# Reading a Greasy Patch Ringed by Charge: A Helical Binder on a Sulfur Carrier Protein

The target is the sulfur carrier subunit of molybdopterin synthase from *Marichromatium*, a small protein that delivers sulfur during molybdenum cofactor synthesis.

Target sequence: MIHVRYFASLRERIGHDEEHIELPAGVDTLGALVTHLSARGAPWREALAATPRLMMARNQTLARAETEISDGDEIGLFPPVTGG

The binder is a 93-residue helical miniprotein.

Starting binder sequence: SKKEALKTLVKIFRSLIEKYEEDEVDREYIKKMIIQLMKELRRYPFPKEDLQEEFKSLLQSKEFKKAADDDEAFERLLSRVRKLIDELEEELQ

Structure prediction before any mutation:
């Protein structure tokens, strides 16, 4: 399982601040994880798709969409800095 | 838990400060992320009340209000925030 935390406006728009999920087959990067979460539909799709420069962290370290992820990882998702 | 979320925020904050100080590309974007994280940190209870009050004071300061448009104000803000983040990390251990 992986641990996902939502910060700032993402927390507000999604409606809770964290969840544990089973890492789906074929989801092996942060970018793929975000795509997977968006595919759930509302409110994930709106919250994540409206943020073209999402800031991401893996295991308390800033990370990029290309960063590989695995079971036991903690993922932080933050909204972009624009508009705010 | 909020404590674990705060630990994550503090580590990310320090990483952003380091990236900003390395004078890398996207420095303006990193500055904006730091400002946004300052606002987010306010939403979490700090382990010591005096650190919480000092942080609230920083958010009300002239430096913070000018930070987005004045690099010198941002730099002065950053030096104060770095000291507070160091103390926060020590208290969160």
């Amino acid at each position: 399982m992986i641990h996902v935390r939502y910060f700032a406006s993402l927390r507000e728009r999604i409606g809770h601040d964290e969840e544990h999920i089973e890492l789906p087959a074929g989801v092996d990067t942060l970018g793929a994880l975000v795509t997977h979460l968006s595919a759930r539909g509302a409110p994930w799709r709106e919250a994540l798709a409206a943020t073209p420069r999402l800031m991401m962290a893996r295991n308390q370290t800033l990370a990029r969409a290309e960063t590989e992820i695995s079971d036991g990882d903690e993922i932080g998702l933050f909204p972009p800095v624009t508009g705010g | 838990s909020k404590k674990e979320a705060l630990k994550t925020l503090v580590k990310i904050f320090r990483s952003l400060i380091e990236k900003y100080e390395e004078d890398e590309v996207d420095r303006e974007y990193i500055k904006k992320m730091i400002i946004q994280l300052m606002k987010e940190l306010r939403r979490y209870p700090f382990p010591k009340e005096d650190l919480q009050e000092e942080f609230k004071s920083l958010l009300q300061s002239k430096e913070f209000k000018k930070a987005a448009d004045d690099d010198e104000a941002f730099e002065r803000l950053l030096s104060r925030v770095r000291k507070l983040i160091d103390e926060l990390e020590e208290e969160l251990q």

The site poses a mixed chemical problem. Target residues F7, M55, A57, L62, F78 and V81 form a hydrophobic surface that calls for nonpolar side chains. Around it stand charged groups, R5, R11, E18, R53 and E74, which need partners of opposite charge or neutral neighbors. Loop residues such as A8, L62 and P79 also expose backbone that can take part in hydrogen bonds.

The starting binder answers with two helices. On helix 1, L9, I12 and L16 face the hydrophobic surface; on helix 2, Y29, M33 and L37 do the same, while E40 pairs with target R11. Structures and binding outcomes alike are computed here, not measured in a laboratory.

Each step below tests one or more replacements on the parent sequence, the best design so far.

## Step 1: L to D at position 9, Y to V at position 29

L9, on helix 1, rests against target F7 and F78. Y29, at the start of helix 2, lies against R53 and V81 and hydrogen-bonds to the backbone of R53. The doubly replaced variant is predicted to bind the target far less tightly than the parent sequence, which stays unchanged. The model gives no pose reliable enough to show new contacts. A likely reason is that D9 brings a negative charge to a hydrophobic spot while V29 lacks tyrosine's ring and hydroxyl, but the two effects cannot be separated.

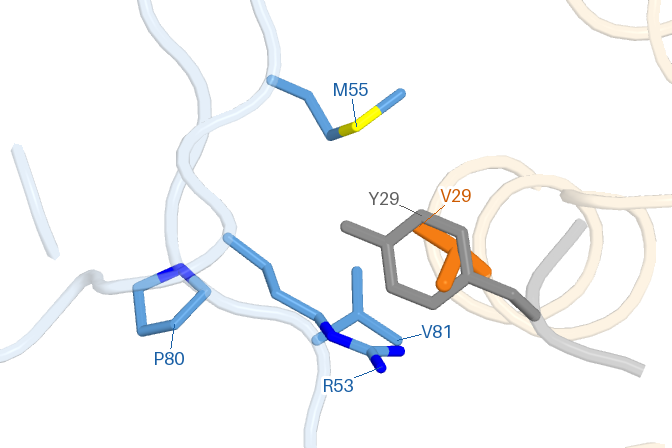
Y to V at position 29, with the old side chain gray, the new one orange, and target residues R53, M55, P80 and V81 blue. Here and below, any dashes link polar atoms that lie close in one sampled model; some don't hold up in repeat predictions, and the text doesn't count them.

## Step 2: Q to S at position 36

Q36, on helix 2, only grazes target P79, P80 and V81. The predicted verdict on the serine variant is an equivalent binder, and the parent is kept. S36 makes no lasting contact with the target. Since glutamine's touch was already light, its loss probably costs little.

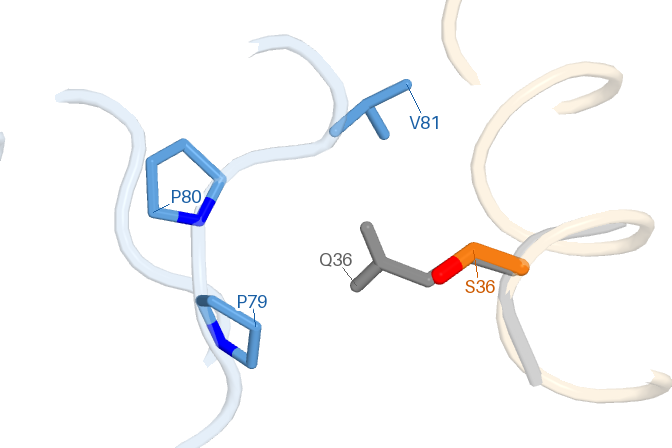
Q to S at position 36, shown with target residues P79, P80 and V81.

## Step 3: K to R at position 32

K32, also on helix 2, lays its side chain against target V81. Should the binder carry arginine here, its affinity for the target is expected to hold steady; the parent is retained. R32 still lies against V81. Both side chains are long and positively charged, which probably explains why the exchange is neutral.

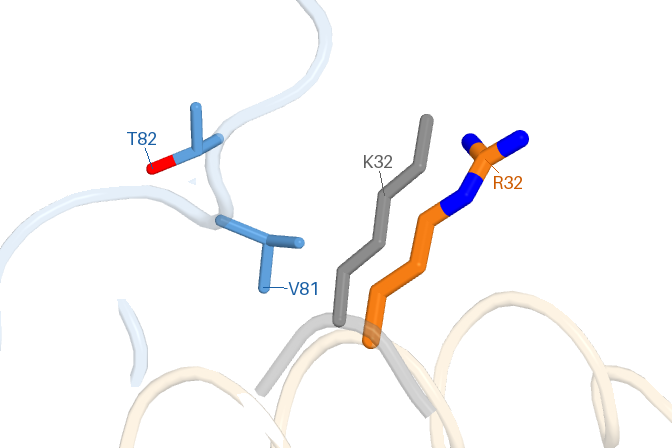
K to R at position 32, shown with target residues V81 and T82.

## Step 4: K to G at position 11

K11, on helix 1, leans on target Q60. When binding to the target is assessed for the glycine variant, it is predicted to be stronger than the parent's, and G11 is carried forward. Contact with Q60 shrinks to a graze. Elsewhere, binder E4 forms a salt bridge with target R5, though it also comes near the like-charged E74, and Q36 now rests against F78. The new salt bridge may help, but the contacts do not settle why losing a side chain is favorable.

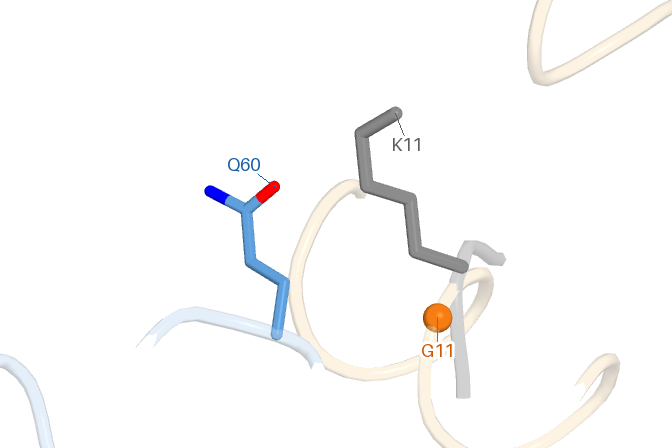
K to G at position 11, shown with target residue Q60.

## Step 5: Y to F at positions 29 and 44

In the new parent, Y29 touches target R53 and V81 and hydrogen-bonds to the backbone of V81. Y44, in the loop after helix 2, skims F7 and R11. As a result of the two replacements, affinity toward the target is predicted to be lost, and the parent stands. F29 keeps V81 but gives up R53 and the hydrogen bond; F44 grazes only F7. The salt bridge between binder D26 and target R53 also disappears. Phenylalanine has no hydroxyl, so lost polar contact is a plausible cause, though the pair does not show which position matters more.

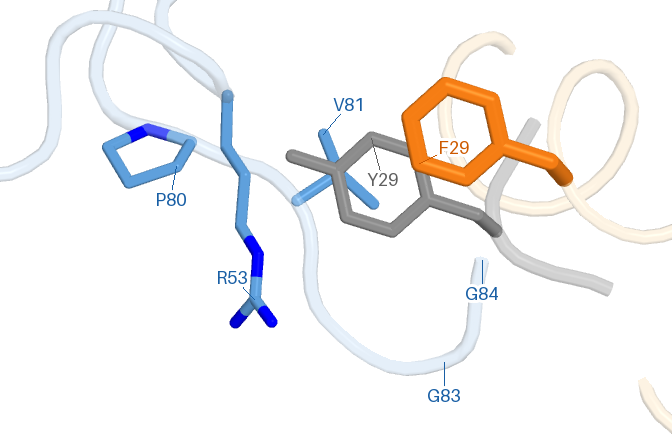
Y to F at position 29, shown with target residues R53, P80, V81, G83 and G84.

## Step 6: L to F at position 37, R to Y at position 43

Both positions are on helix 2. L37 rests against target F78; R43 lies along R11 despite their matching positive charges. With both replacements on the binder, predicted binding is up against the parent, and the pair is carried forward. Y43 keeps its contact with R11 without the charge clash, a probable benefit. F37, however, merely grazes F78, and the D26 salt bridge with R53 is absent. F13 on helix 1 gains M55 and F78. The individual contributions remain unknown.

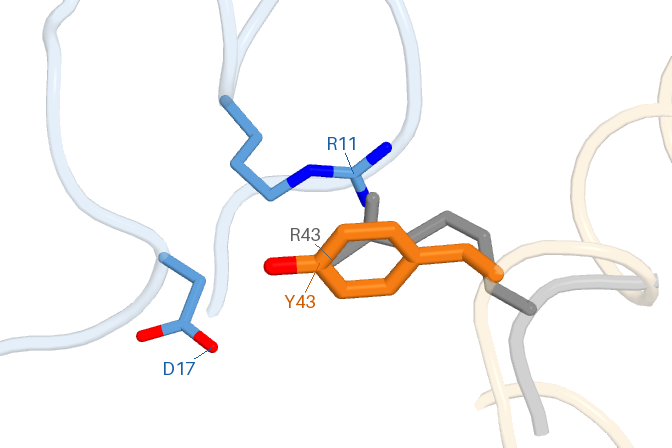
R to Y at position 43, shown with target residues R11 and D17.

## Step 7: E to D at position 40

E40, on helix 2, does several jobs: it touches target F7, A8 and F78, hydrogen-bonds to the backbone of A8, and forms a salt bridge with R11. The aspartate variant is predicted to bind the target far less tightly than the parent, which remains in place. No dependable pose shows what D40 does. Charge is unchanged, so the shorter side chain is the likeliest culprit.

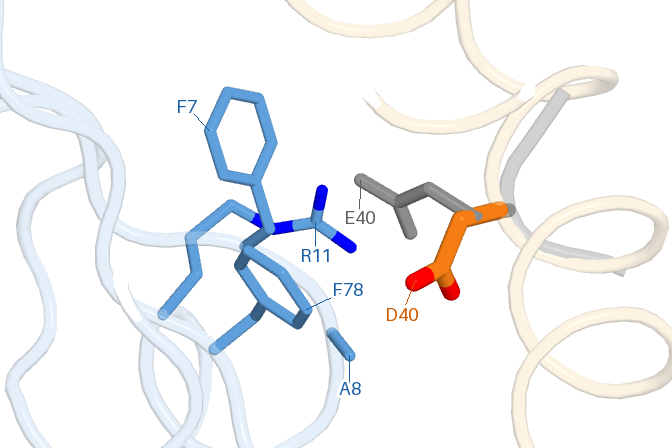
E to D at position 40, shown with target residues F7, A8, R11 and F78.

## Step 8: K to A at position 32, M to I at position 33

K32 touches target V81, while its helix 2 neighbor M33 reaches M55, F78 and V81. The computed verdict on the double variant is an impaired binder, so the parent persists. A32 still meets V81; I33 keeps M55 and V81 but loses F78. Isoleucine's shorter reach may contribute, yet contacts along helix 1 shift as well, and neither replacement can be blamed alone.

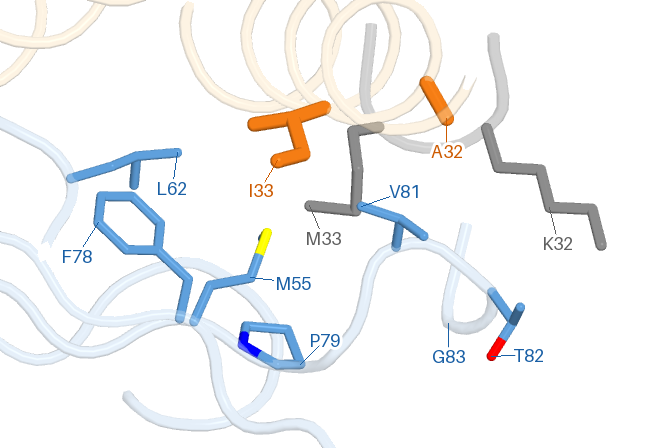
K to A at position 32 and M to I at position 33, shown with target residues M55, L62, F78, P79, V81, T82 and G83.

## Step 9: I to L at position 12, F to V at position 13, L to V at position 16

These three residues sit on helix 1. I12 contacts target F7 and A57, F13 contacts M55 and F78, and L16 contacts L62. Should the binder carry all three replacements, its affinity for the target is predicted to fall; the parent stays. L12 turns to L62 and F78, V13 has no steady partner, and V16 just grazes L62. Valine is smaller than either residue it replaces, so lost hydrophobic contact is a reasonable inference for the set.

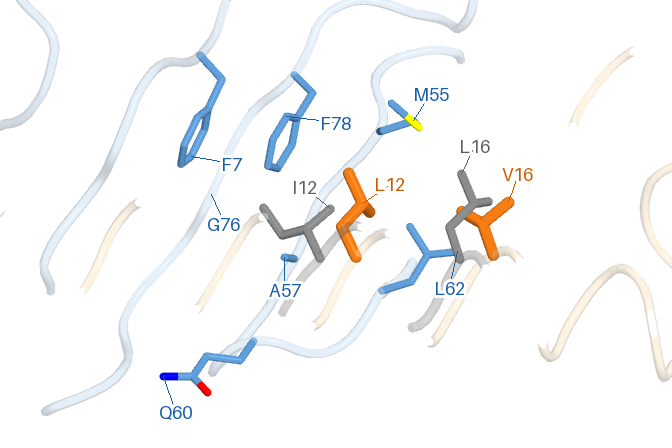
I to L at position 12 and L to V at position 16, shown with target residues F7, M55, A57, Q60, L62, G76 and F78.

## Step 10: K to Q at position 7, Y to D at position 29, Q to R at position 36

K7, on helix 1, grazes target Q60; on helix 2, Y29 lies against V81 and Q36 against F78. Assessed for binding to the target, the triple variant is predicted to be far weaker than the parent, which is kept. Q7 still grazes Q60, D29 only skims V81, and R36 hydrogen-bonds to the backbone of P80 instead of meeting F78. A charged aspartate is a poor match for V81, although the other changes may also matter.

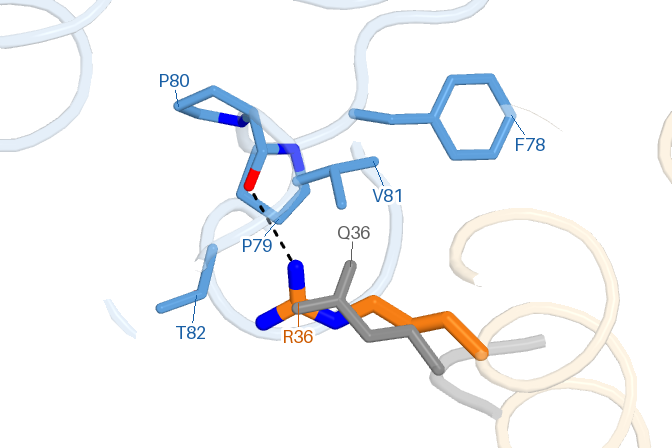
Q to R at position 36, shown with target residues F78, P79, P80, V81 and T82.

## Step 11: F to L at position 13, Y to M at position 29, E to D at position 40

F13 touches target M55 and F78, Y29 touches V81, and E40 holds R11 and the A8 backbone while also meeting F7, A8 and F78. As a result of the three replacements, affinity toward the target is predicted to be lost by a large margin, and the parent stands. The modelled pose is too uncertain to assign contacts. The shorter acid at position 40 is a plausible contributor, since it was harmful alone in step 7.

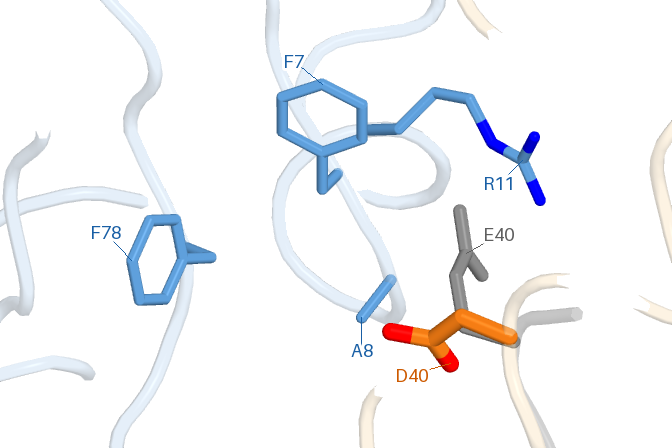
E to D at position 40, shown with target residues F7, A8, R11 and F78.

## Step 12: K to A at position 32, E to D at position 40

The parent's K32 rests against target V81, and E40 makes the contacts just described. With these two replacements on the binder, predicted binding is down against the parent, which is retained. This time the pose is readable: A32 keeps V81, and D40 keeps A8 and the R11 salt bridge but loses F7 and F78. That fits aspartate's shorter reach, though F13 also leaves M55 and F78.

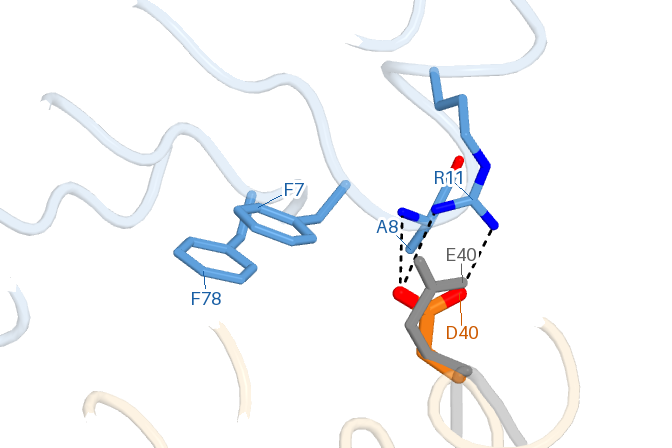
E to D at position 40, shown with target residues F7, A8, R11 and F78.

## Step 13: K to E at position 7, Q to R at position 36

K7 grazes target Q60 and Q36 lies against F78. The double variant is predicted to bind the target less tightly than the parent, which remains. E7 still only grazes Q60. R36 hydrogen-bonds to the backbone of P79 and P80 and touches V81, but leaves F78. Those polar gains evidently do not offset the whole change, which includes F13 losing M55 and T8 losing F7.

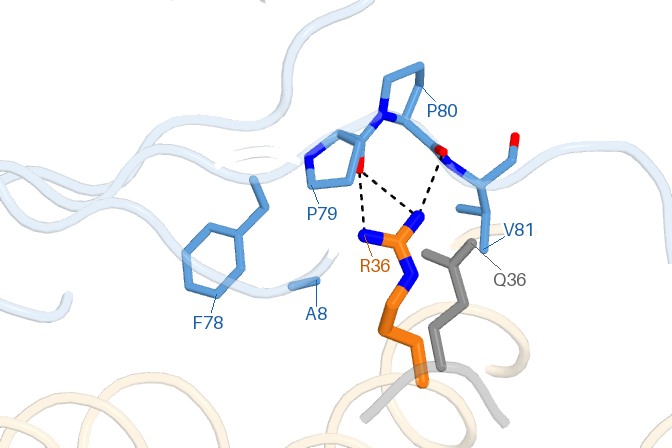
Q to R at position 36, shown with target residues A8, F78, P79, P80 and V81.

## Step 14: F to Y at position 13, Q to R at position 36

F13 contacts target M55 and F78; Q36 contacts F78. The predicted verdict on this variant is a severely impaired binder, and the parent is unchanged. Y13 has no steady contact, while R36 again hydrogen-bonds to the backbone of P79 and P80. Tyrosine's added hydroxyl may suit the hydrophobic surroundings poorly, but the paired replacement leaves this open.

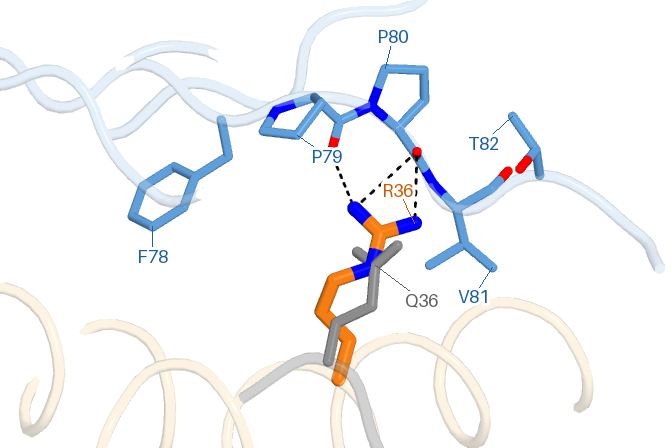
Q to R at position 36, shown with target residues F78, P79, P80, V81 and T82.

## Step 15: S to N at position 15, F to L at position 37, S to R at position 57

S15, on helix 1, touches target T61 and L62 and hydrogen-bonds to the backbone of L62. F37 grazes F78, and S57, on helix 3, has no steady target contact. Should the binder carry all three replacements, its affinity for the target is predicted to rise, and they are carried forward. N15 keeps T61 and the hydrogen bond, L37 meets M55 and F78, and R57 stays clear of the target. The fuller hydrophobic contact at position 37 may help, but the set does not isolate it.

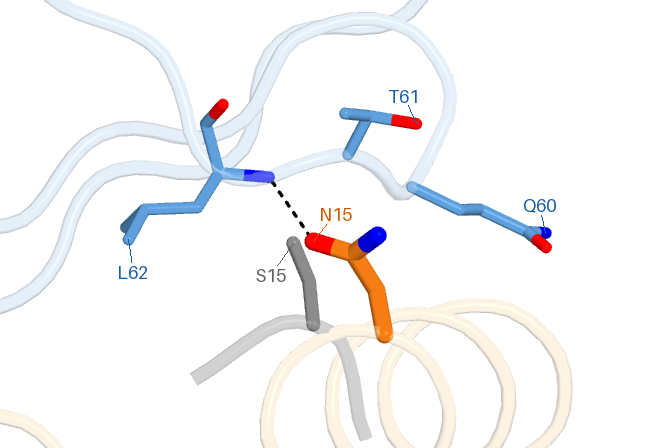
S to N at position 15, shown with target residues Q60, T61 and L62.

## Step 16: S to N at position 1, M to W at position 33, Y to Q at position 43

S1, at the binder's start, hydrogen-bonds through its own backbone to target E18. M33 touches M55, L62 and V81, and Y43 lies against R11. Assessed for binding to the target, the triple variant is predicted to be far weaker than the parent, which stays. N1 only skims R5 and E18, W33 trades V81 for F78, and Q43 hydrogen-bonds to R11. Tryptophan's bulk may disturb the fit, as L16 and L37 both lose M55, but the cause is not isolated.

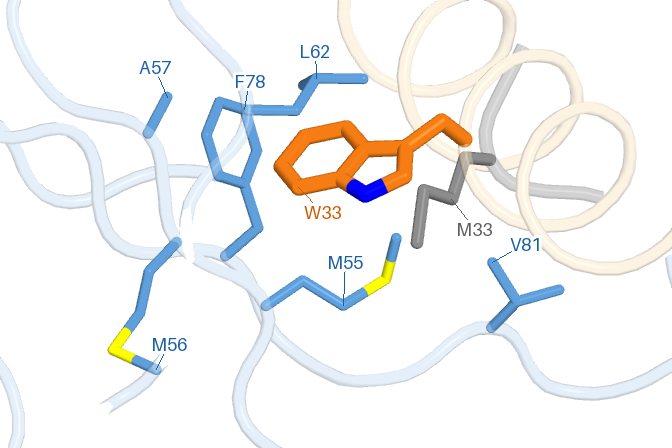
M to W at position 33, shown with target residues M55, M56, A57, L62, F78 and V81.

## Step 17: G to K at position 11, E to D at position 40

G11 grazes target Q60, while E40 meets F7 and A8, hydrogen-bonds to the A8 backbone and pairs with R11. As a result of the two replacements, affinity toward the target is predicted to be lost, again by a large margin; the parent holds. K11 recovers Q60, but D40 retains only A8. Losing the ionic pair with R11 is a likely part of the cost.

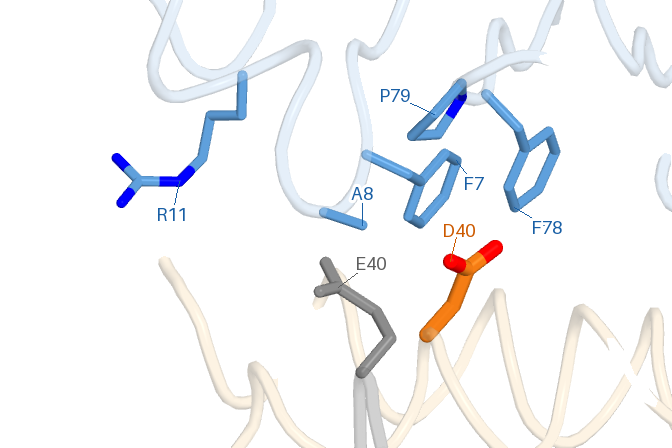
E to D at position 40, shown with target residues F7, A8, R11, F78 and P79.

## Step 18: Q to L at position 36, E to R at position 40

Q36 now hydrogen-bonds to the backbone of target P79 and touches V81; E40 keeps its contacts with F7, A8 and R11. With both replacements on the binder, predicted binding is far down against the parent, which is kept. No trustworthy pose emerges. R40 would put a positive charge where the parent pairs a negative one with R11, so repulsion is a likely factor.

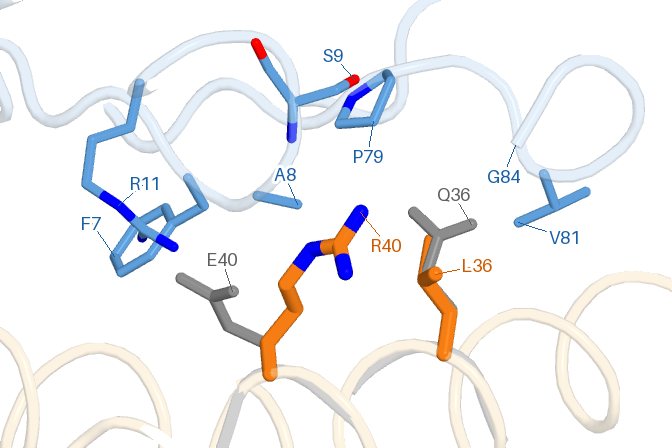
Q to L at position 36 and E to R at position 40, laid onto the earlier design's pose with target residues F7, A8, S9, R11, P79, V81 and G84.

## Step 19: L to A at position 16

L16, on helix 1, rests against target M55 and L62. The alanine variant is predicted to bind the target far less tightly than the parent, which is left as it was. A16 only skims L62, and M33 loses M55 while L9 loses F78. Alanine's much smaller side chain probably leaves this hydrophobic contact unfilled.

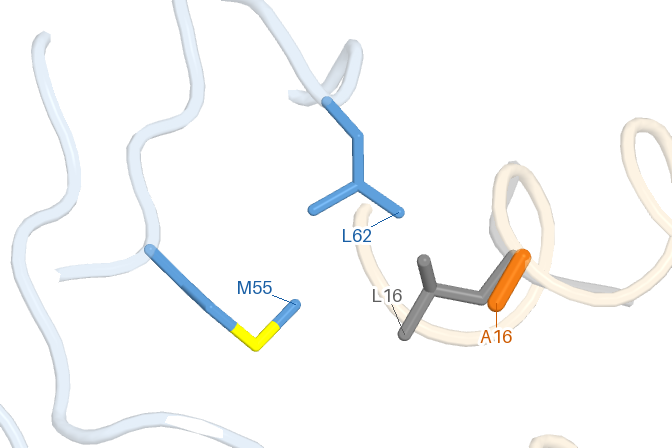
L to A at position 16, shown with target residues M55 and L62.

## The best design

The best design overall is the one from step 15. It differs from the start by K to G at position 11, S to N at 15, R to Y at 43 and S to R at 57, with leucine restored at 37. Its predicted binding is far stronger than the starting binder's.

Final binder sequence: SKKEALKTLVGIFRNLIEKYEEDEVDREYIKKMIIQLMKELRYYPFPKEDLQEEFKRLLQSKEFKKAADDDEAFERLLSRVRKLIDELEEELQ

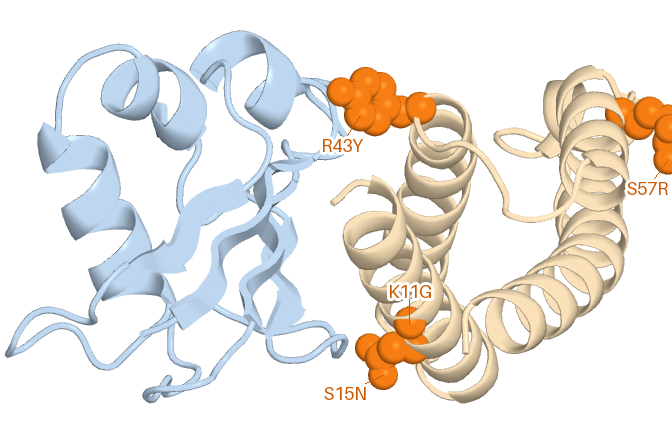
The whole final complex, with the target pale blue, the binder pale orange, and side chains that differ from the start as orange spheres.

## What this target wants from a binder

The predictions favor a hydrophobic core spread over both helices. L16 is the clearest case: cutting it to alanine alone is costly, so the M55 and L62 surface wants a full-sized nonpolar side chain. L9, I12, M33 and L37 serve the same surface, but their replacements were tested only in company. L37 also needs caution, because leucine and phenylalanine each arrived in a favorable combination.

At position 40 the predictions favor glutamate. Aspartate is harmful alone and in every combination tried, and arginine fares badly alongside another replacement. The site seems to want both negative charge toward R11 and glutamate's length. Position 43, also near R11, appears better served by tyrosine than by arginine or glutamine, though never in isolation.

Tyrosine at 29 is the safest choice beside V81: variants with V, F, D or M there all lose, always with other changes present. Position 36 tolerates serine, while arginine and leucine appear only in losing combinations. Position 32 accepts arginine, and position 11 favors glycine over lysine, for reasons the contacts leave unclear.

What to avoid, then, is shortening the side chains that fill the hydrophobic surface, placing acid against it, bringing positive charge toward R11, and assuming that an extra hydrogen bond will repay lost hydrophobic contact.